Q: The target is thioredoxin from Bacteroidota, a small redox protein. The binder is a nanobody. Both chains are numbered straight along the sequences shown, not by an antibody scheme.
Target sequence: MNPKNIDFQLKNGYVLVDFWASWCAPCKMMAPELNELAEDTSLKLTVAKVNVEQYQQLANKYKIKNLPTLVLFHKGKEVHRLIGFKNKKAIVKEIQSFLS
Starting nanobody: EVQLQASGGGLVQAGGSLRLSCAASGRTFSNSDMAWFRQAPGKEREFVTAIRRSTGKPSYTDSVKGRFTISRDNAKNTVYLEMNSLKPEDTAVYYCATTSVILLGPVYEVEDYNYWGQGTQVTVSS

Predicted complex (target, then binder):
Amino acid sequence: MNPKNIDFQLKNGYVLVDFWASWCAPCKMMAPELNELAEDTSLKLTVAKVNVEQYQQLANKYKIKNLPTLVLFHKGKEVHRLIGFKNKKAIVKEIQSFLS
Amino acid sequence: EVQLQASGGGLVQAGGSLRLSCAASGRTFSNSDMAWFRQAPGKEREFVTAIRRSTGKPSYTDSVKGRFTISRDNAKNTVYLEMNSLKPEDTAVYYCATTSVILLGPVYEVEDYNYWGQGTQVTVSS
């Protein structure tokens, strides 16, 4: 995966990006919830992950201050963000109105 | 549910070759990475190679570049690992893995893969 894939992946449709780090226990707890979310075809949502340890410039660009942070993009523009651990149901509840 | 079946391991002399297969069944995403990790006795599981299934773009750890080749057959939901010029330090259980999310950062972190095969033993004798 290279930096140009990031820009390409963010510009189409709805993309939920998980900013995480390997030292972040709540991030690891949330990973299974995000996998379930990504597998839910009814949402028309792409789920992606960024390891902020490896991609500090991107985390700085979006001013990621706390981990985990989920940022919802529509056609490359941020439309919403969720801070802290959330399970799949809570994530869907918070973002579903943006996807309609 | 995604199930992964790794096969093709065995015993080979140094300098020899093996071909591993990882067949996926159940639900998979076309944009996901499919990867091989390996674990030698007493060591941590380490990244070997990955392929983006949608594009076929490979990544390799430095110690296997030029000797190993990853490839895909999307019609069979299978990835292959051609292992040439094998060395005793390649001895390990080889695991295939995949994930349902898009990895925008590095592909070499074990934590990013949520589906794992049972593994296949590769033994390279000196």
Which target residue gives this site its character?

A: K49, a positively charged lysine on a strand whose neighbours, V47 and A48, are greasy. The nanobody's third loop, CDR3, lies along that strand. Its I102 and L104 pair with the strand through their backbones, and its D112 forms a salt bridge with K49. To one side is a target helix carrying N35 and the acidic E39, which the binder's S100 and Y115 reach by hydrogen bonds. The structures and the binding outcomes here are all computed, none measured, and may be mistaken.

Q: Take F29R/D112Y first. F29 is in CDR1, D112 late in CDR3. What happens?

A: This variant is expected to reduce affinity, so the starting design remains the current lead. In the lead, F29 rests against the target's E39, while D112 touches W20 and pairs with K49. The model settles on no reliable placement for R29 or Y112. D112Y does remove a negative charge facing a lysine, a possible cost, but the two changes can't be separated.

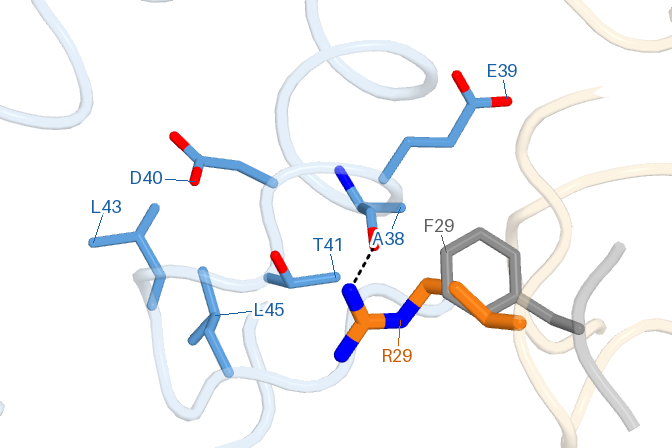
F29R, with the old side chain in gray, the new one in orange and target residues, including E39 and T41, in blue. Here and below, any dashes link polar atoms that lie close in one sampled model; the text counts only contacts that most of the models share.

Q: And F29W/G105K? One swaps an aromatic for a larger one; the other gives a CDR3 glycine a long, charged side chain.

A: It is less likely to bind, by the model, and the lead is unchanged. F29 packs against E39 and G105 only grazes K49. Neither new side chain is placed dependably, so the contacts don't show which change matters.

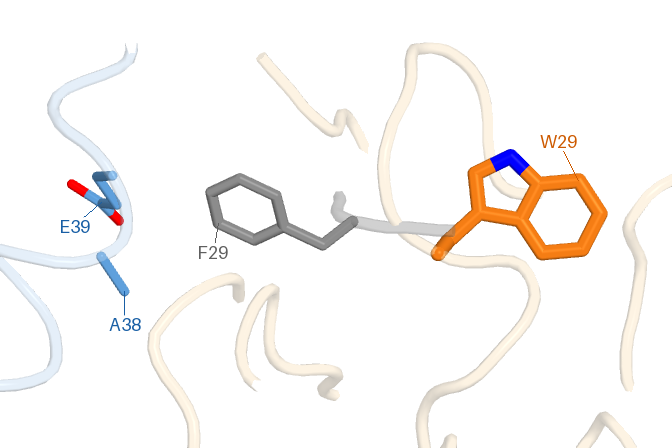
F29W beside A38 and E39 of the target.

Q: S100T, in CDR3, keeps the hydroxyl and adds a methyl group. Does that matter?

A: It comes out behind in the prediction and is not kept. S100's side chain hydrogen-bonds to both E39 and the backbone of N35. The pose of T100 is too uncertain to read, but since the hydroxyl is still there, the extra bulk is the likelier problem.

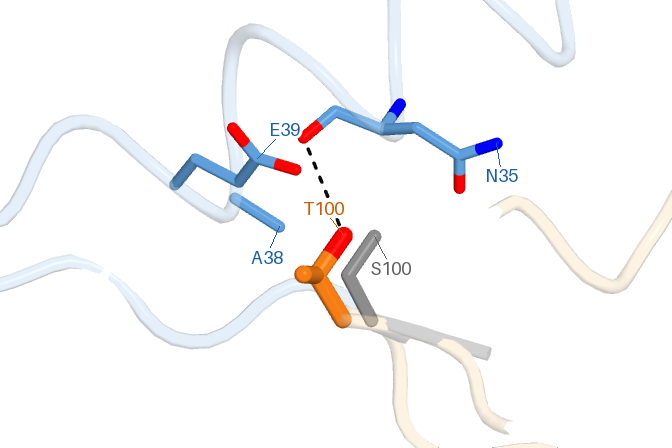
S100T near N35, A38 and E39 of the target.

Q: Next door, T99V trades a hydroxyl for a methyl group. How does that variant fare?

A: It outperforms the starting design in silico and becomes the current lead. The contacts don't explain why: residue 99 has only a glancing touch on the target's N35 before and after. Elsewhere, S100 now bonds to N35 through its own backbone and R27 packs on E39, but D112 loses its salt bridge with K49 and its contact with W20.

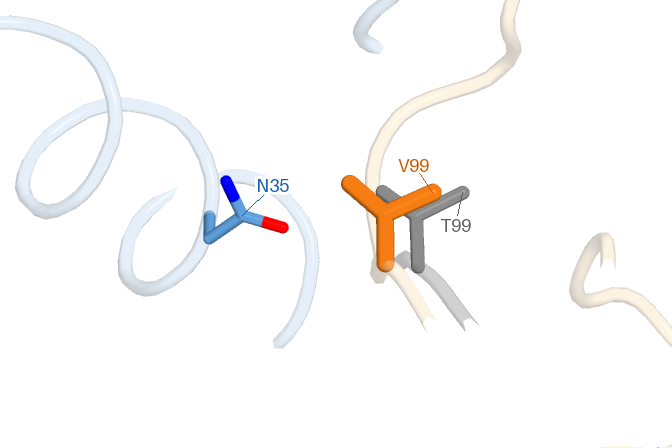
T99V next to N35 of the target.

Q: V101I/D112S changes two CDR3 positions: a slightly larger greasy side chain at one, a small neutral one at the other.

A: The variant is expected to bind less well, so the T99V design stays in front. In that lead, V101 sits among L34, N35, V47 and K49, and D112 bonds to K49 through its backbone. Neither replacement has a trustworthy pose. The extra carbon of isoleucine may crowd a snug spot, but D112S could equally be to blame.

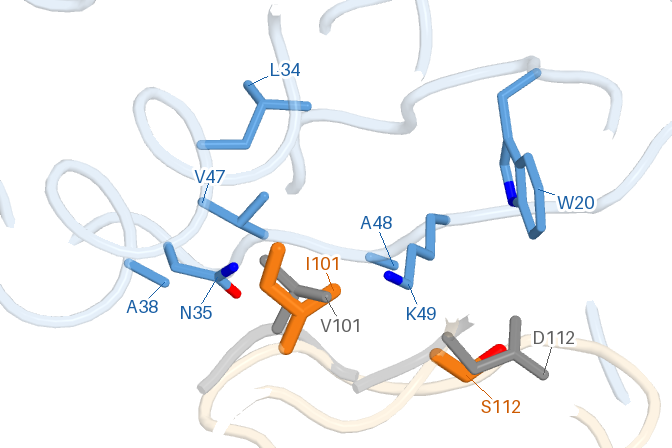
V101I and D112S, with L34, V47 and K49 among the target residues drawn.

Q: What of R27H/N114Y, a change in CDR1 with one at the end of CDR3?

A: It is predicted to bind about as well as the current lead, which is kept. R27 packs on E39, whereas H27 shifts to T41. N114 packs on N35, and Y114 adds P32. Backbone hydrogen bonds from E111 and D112 to K49 disappear, so gains and losses may roughly cancel.

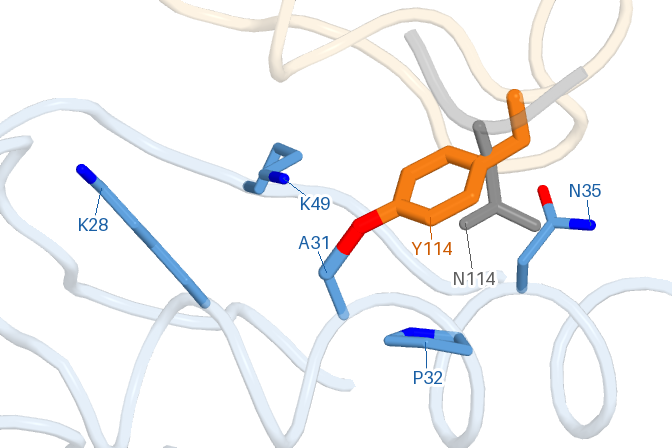
N114Y, with P32, N35 and K49 among the target residues drawn.

Q: L103F/N114L puts an aromatic in the middle of CDR3 and a greasy side chain near its end.

A: Again the prediction is level, and the lead doesn't change. F103 still packs on K49, as L103 does, and L114 still packs on N35, as N114 does. Around them, F29 regains E39 while S100 stops packing on N35. Similar contacts fit a similar result.

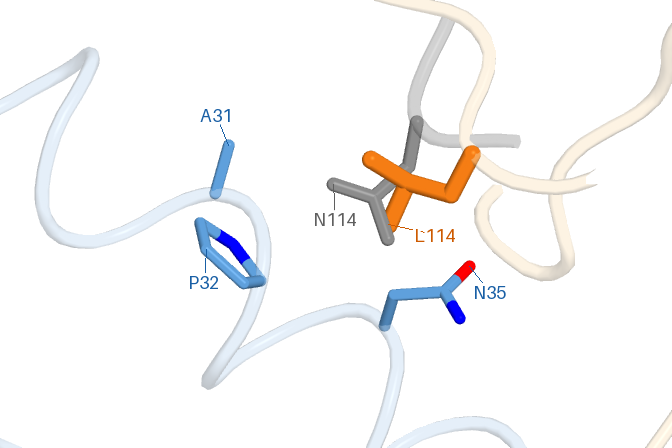
N114L against A31, P32 and N35 of the target.

Q: Y115F removes just one hydroxyl, at the end of CDR3. What does that do?

A: The variant underperforms in silico, and Y115 stays. In the lead, Y115 packs on E39 and hydrogen-bonds to it. F115 can't make that bond and only brushes N35 and E39. The lost polar contact probably contributes, though backbone bonds from S100 and E111 also go.

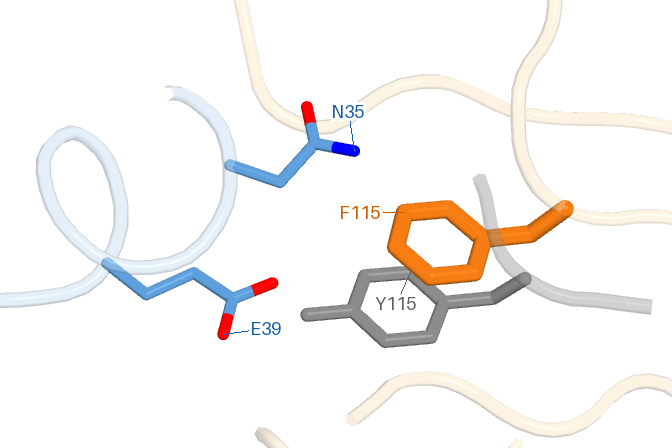
Y115F near N35 and E39 of the target.

Q: G105E gives the CDR3 glycine an acidic side chain, on its own this time.

A: It is far less likely to bind, by the model, and is dropped. G105 hardly meets the target, just grazing Y55. E105 has no dependable pose, so the cause isn't visible; one inference is that the loop has little room for a side chain here.

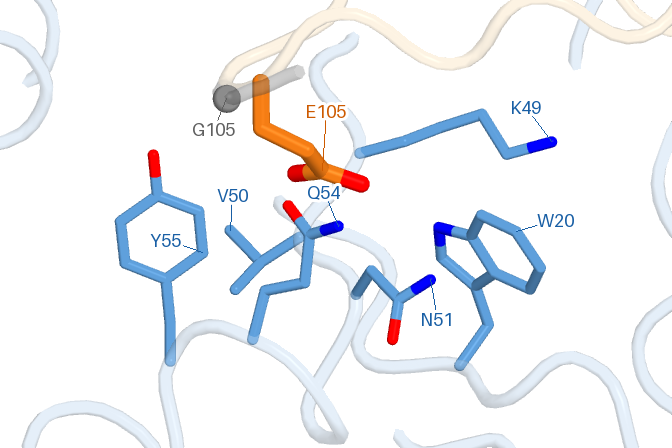
G105E, with K49, Q54 and Y55 among the target residues drawn.

Q: N114D swaps an amide for an acid of nearly the same size. Is it an improvement?

A: Yes, it comes out ahead in the prediction and becomes the current lead, on top of T99V. N114 merely packs on N35; D114 hydrogen-bonds to N35 and forms a salt bridge with K49. Opposite charges attract, which plausibly explains the gain, even though E111 loses its backbone bond to K49.

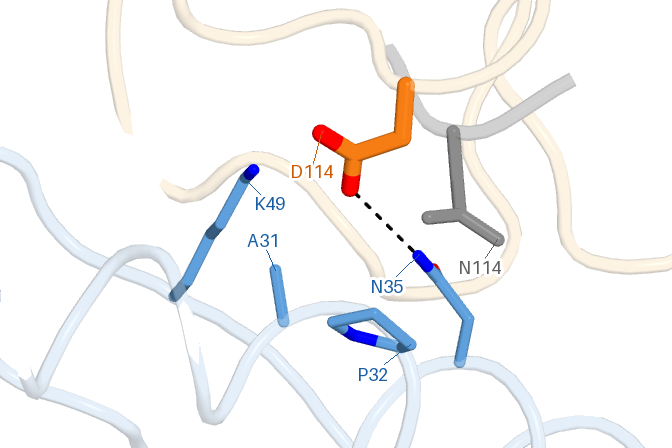
N114D with P32, N35 and K49 of the target.

Q: L103P places a rigid proline in the middle of CDR3.

A: Affinity is expected to drop sharply, so L103 is retained. L103 packs on K49, while P103 scarcely reaches it. That lost contact may be part of the cost, but P106 and D112 pick up contacts with Y55 and W20, so the balance sheet doesn't fully account for so large a fall.

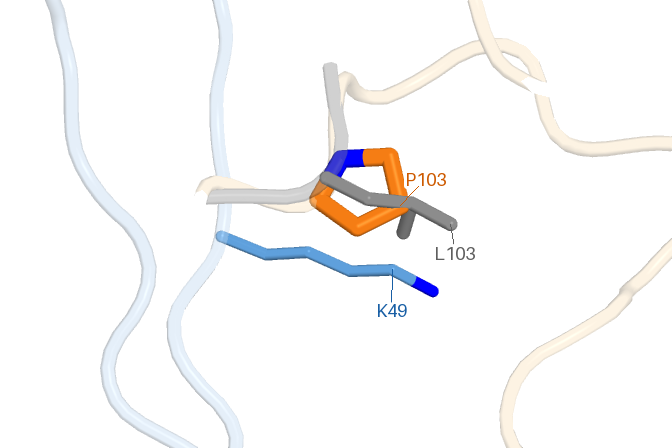
L103P beside K49 of the target.

Q: G105R tries a long, positively charged side chain at the glycine.

A: This variant falls far behind in the prediction, and the lead stands. G105 lightly touches M1 and Y55, and R105 can't be placed with confidence. As E105 also fares badly with the opposite charge, bulk looks a better explanation than charge.

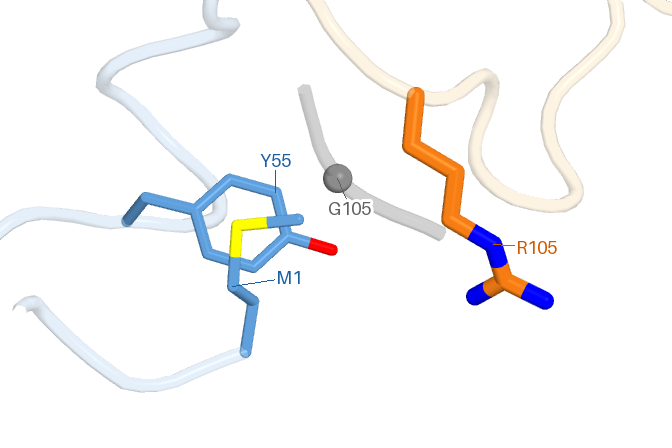
G105R laid onto the earlier design's pose, near M1 and Y55 of the target.

Q: I102G/G105Q strips one CDR3 side chain and adds another.

A: It underperforms by a wide margin in silico and is not adopted. I102 packs on T46 and A48 while its backbone pairs with V47 and K49. G102 has no greasy side chain to offer and may loosen the loop, but its pose is unclear, and G105Q fills the glycine position at the same time. The blame can't be divided.

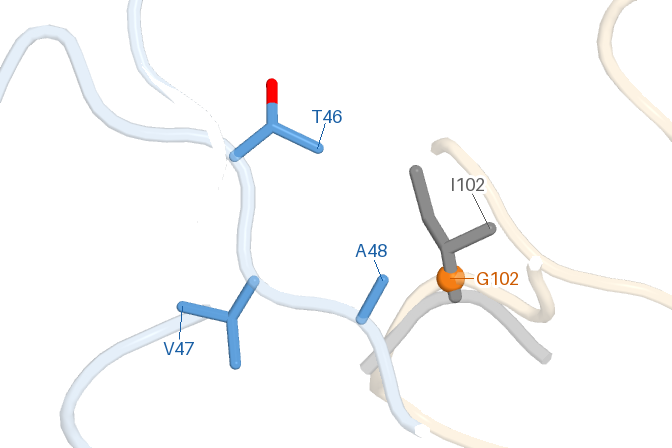
I102G against T46, V47 and A48 of the target.

Q: L103F/P106K combines an aromatic at 103 with a lysine in place of a CDR3 proline.

A: The model makes it much less likely to bind, and the lead is unchanged. L103 packs on K49 and P106 on Y55; neither new side chain has a reliable position. L103F came out level alongside N114L, in an earlier lead, which points suspicion at P106K without proving it.

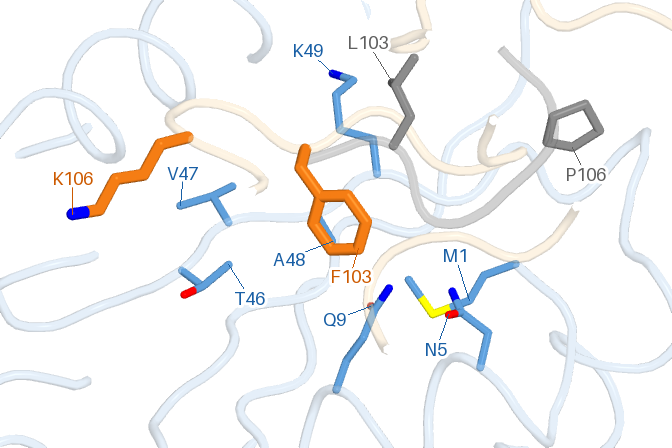
L103F and P106K, with K49, V47 and M1 among the target residues drawn.

Q: I102L/E109N makes two quieter changes in CDR3: one greasy side chain for another, and an acid for a neutral amide.

A: It is expected to enhance affinity and becomes the current lead, carrying both changes forward with T99V and N114D. L102 keeps the backbone pairing with V47 and K49 and still packs on A48, though it gives up T46. Residue 109 just grazes Q54 either way. Nothing here clearly explains the gain, and the pair can't be split.

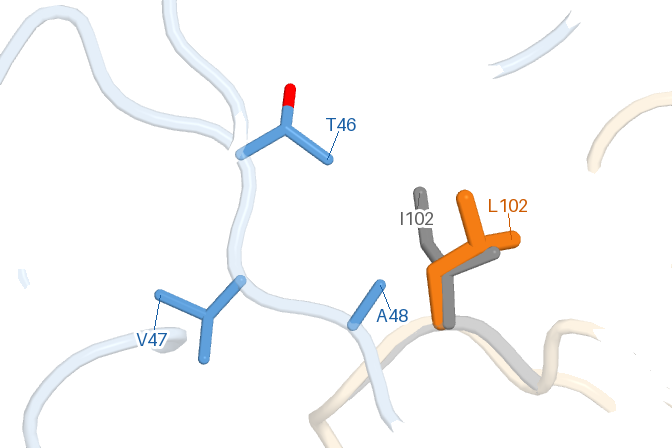
I102L against T46, V47 and A48 of the target.

Q: L103P/Y108G returns to proline at 103 and removes a CDR3 tyrosine's side chain.

A: This time the variant outperforms the lead in silico and replaces it, with both changes kept. P103 now packs on K49, as L103 does, unlike the proline tried alone. Y108 has no lasting target contact in the lead, and neither does G108, so little is given up there. A more flexible glycine might let the loop accommodate proline, but that is a guess, since the surrounding lead has also changed. Y115 loses its bond to E39, while N31 gains a backbone one.

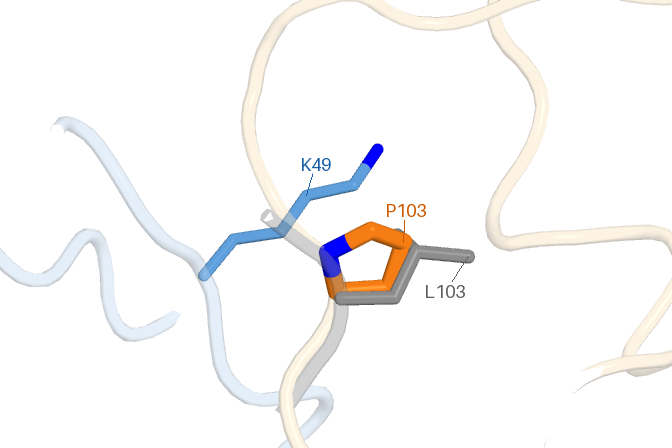
L103P beside K49 of the target, in the variant that also carries Y108G.

Q: D114P replaces the acid near the end of CDR3 with proline.

A: The variant is expected to bind far more weakly, so D114 stays. D114 hydrogen-bonds to N35 and forms the salt bridge with K49. P114 can do neither and only skims N35. Backbone bonds from N31 and S100 vanish too, so the loss of charge is a likely cause, though perhaps not the only one.

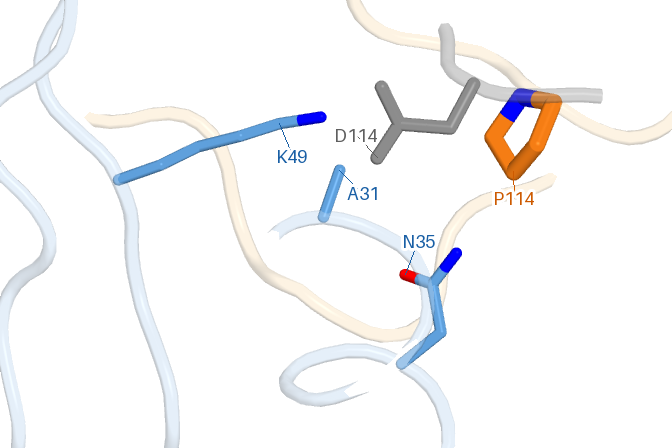
D114P with A31, N35 and K49 of the target.

Q: V101Q/P106I puts a polar side chain at 101 and a greasy, branched one at 106.

A: It comes out far behind in the prediction, and the lead holds. V101 packs among L34, N35, V47, A48 and K49, and P106 lightly touches M1 and Y55. Neither replacement is placed reliably. A polar glutamine suits greasy neighbours poorly, a plausible reason, but P106I may share the blame.

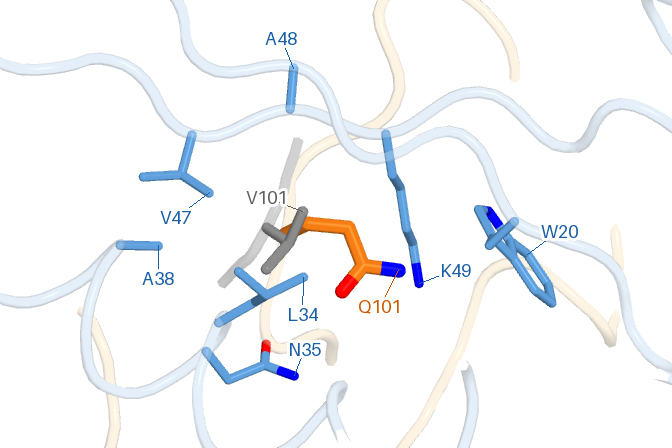
V101Q laid onto the earlier design's pose, with L34, V47 and K49 among the target residues drawn.

Q: Which design finishes in front?

A: The one carrying T99V, I102L, L103P, Y108G, E109N and N114D. It is predicted to bind far better than the starting nanobody.
Final design: EVQLQASGGGLVQAGGSLRLSCAASGRTFSNSDMAWFRQAPGKEREFVTAIRRSTGKPSYTDSVKGRFTISRDNAKNTVYLEMNSLKPEDTAVYYCATVSVLPLGPVGNVEDYDYWGQGTQVTVSS

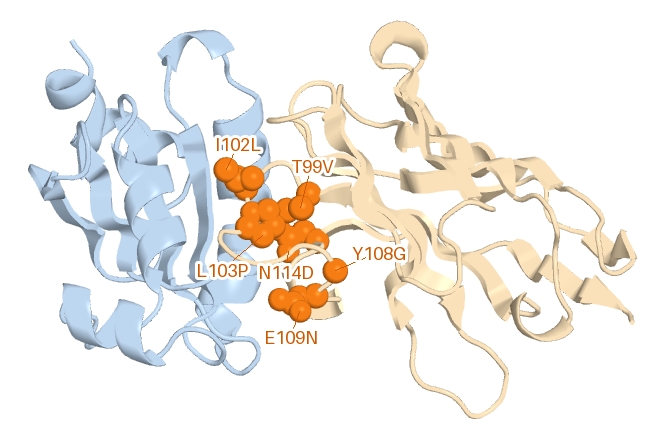
The whole final complex, target in pale blue and binder in pale orange, with side chains that differ from the start as orange spheres.

Q: So what does this target want from a binder?

A: The predictions favor a CDR3 that pairs with the V47–K49 strand and offers it greasy side chains. Leucine or isoleucine serves at 102, and valine is the safest choice at 101, though its replacements were only tried in pairs. L104, never varied, packs on I6, V17, A48 and V50, so a greasy residue looks sensible there.

K49 favors an acid at 114: aspartate beats asparagine, and proline is poor. Facing the helix, S100 and Y115 are best left alone, since even a methyl more or a hydroxyl less is predicted to hurt. Y115's bond to E39 isn't indispensable, however, as the final design lacks it.

Keep glycine at 105: every side chain tried there accompanies a predicted loss, including acid and arginine on their own. Keep F29 and P106 too, with less certainty, because their changes always came with others. Proline at 103 depends on its setting, failing alone but succeeding later beside Y108G. Valine at 99 helps for reasons the contacts don't reveal.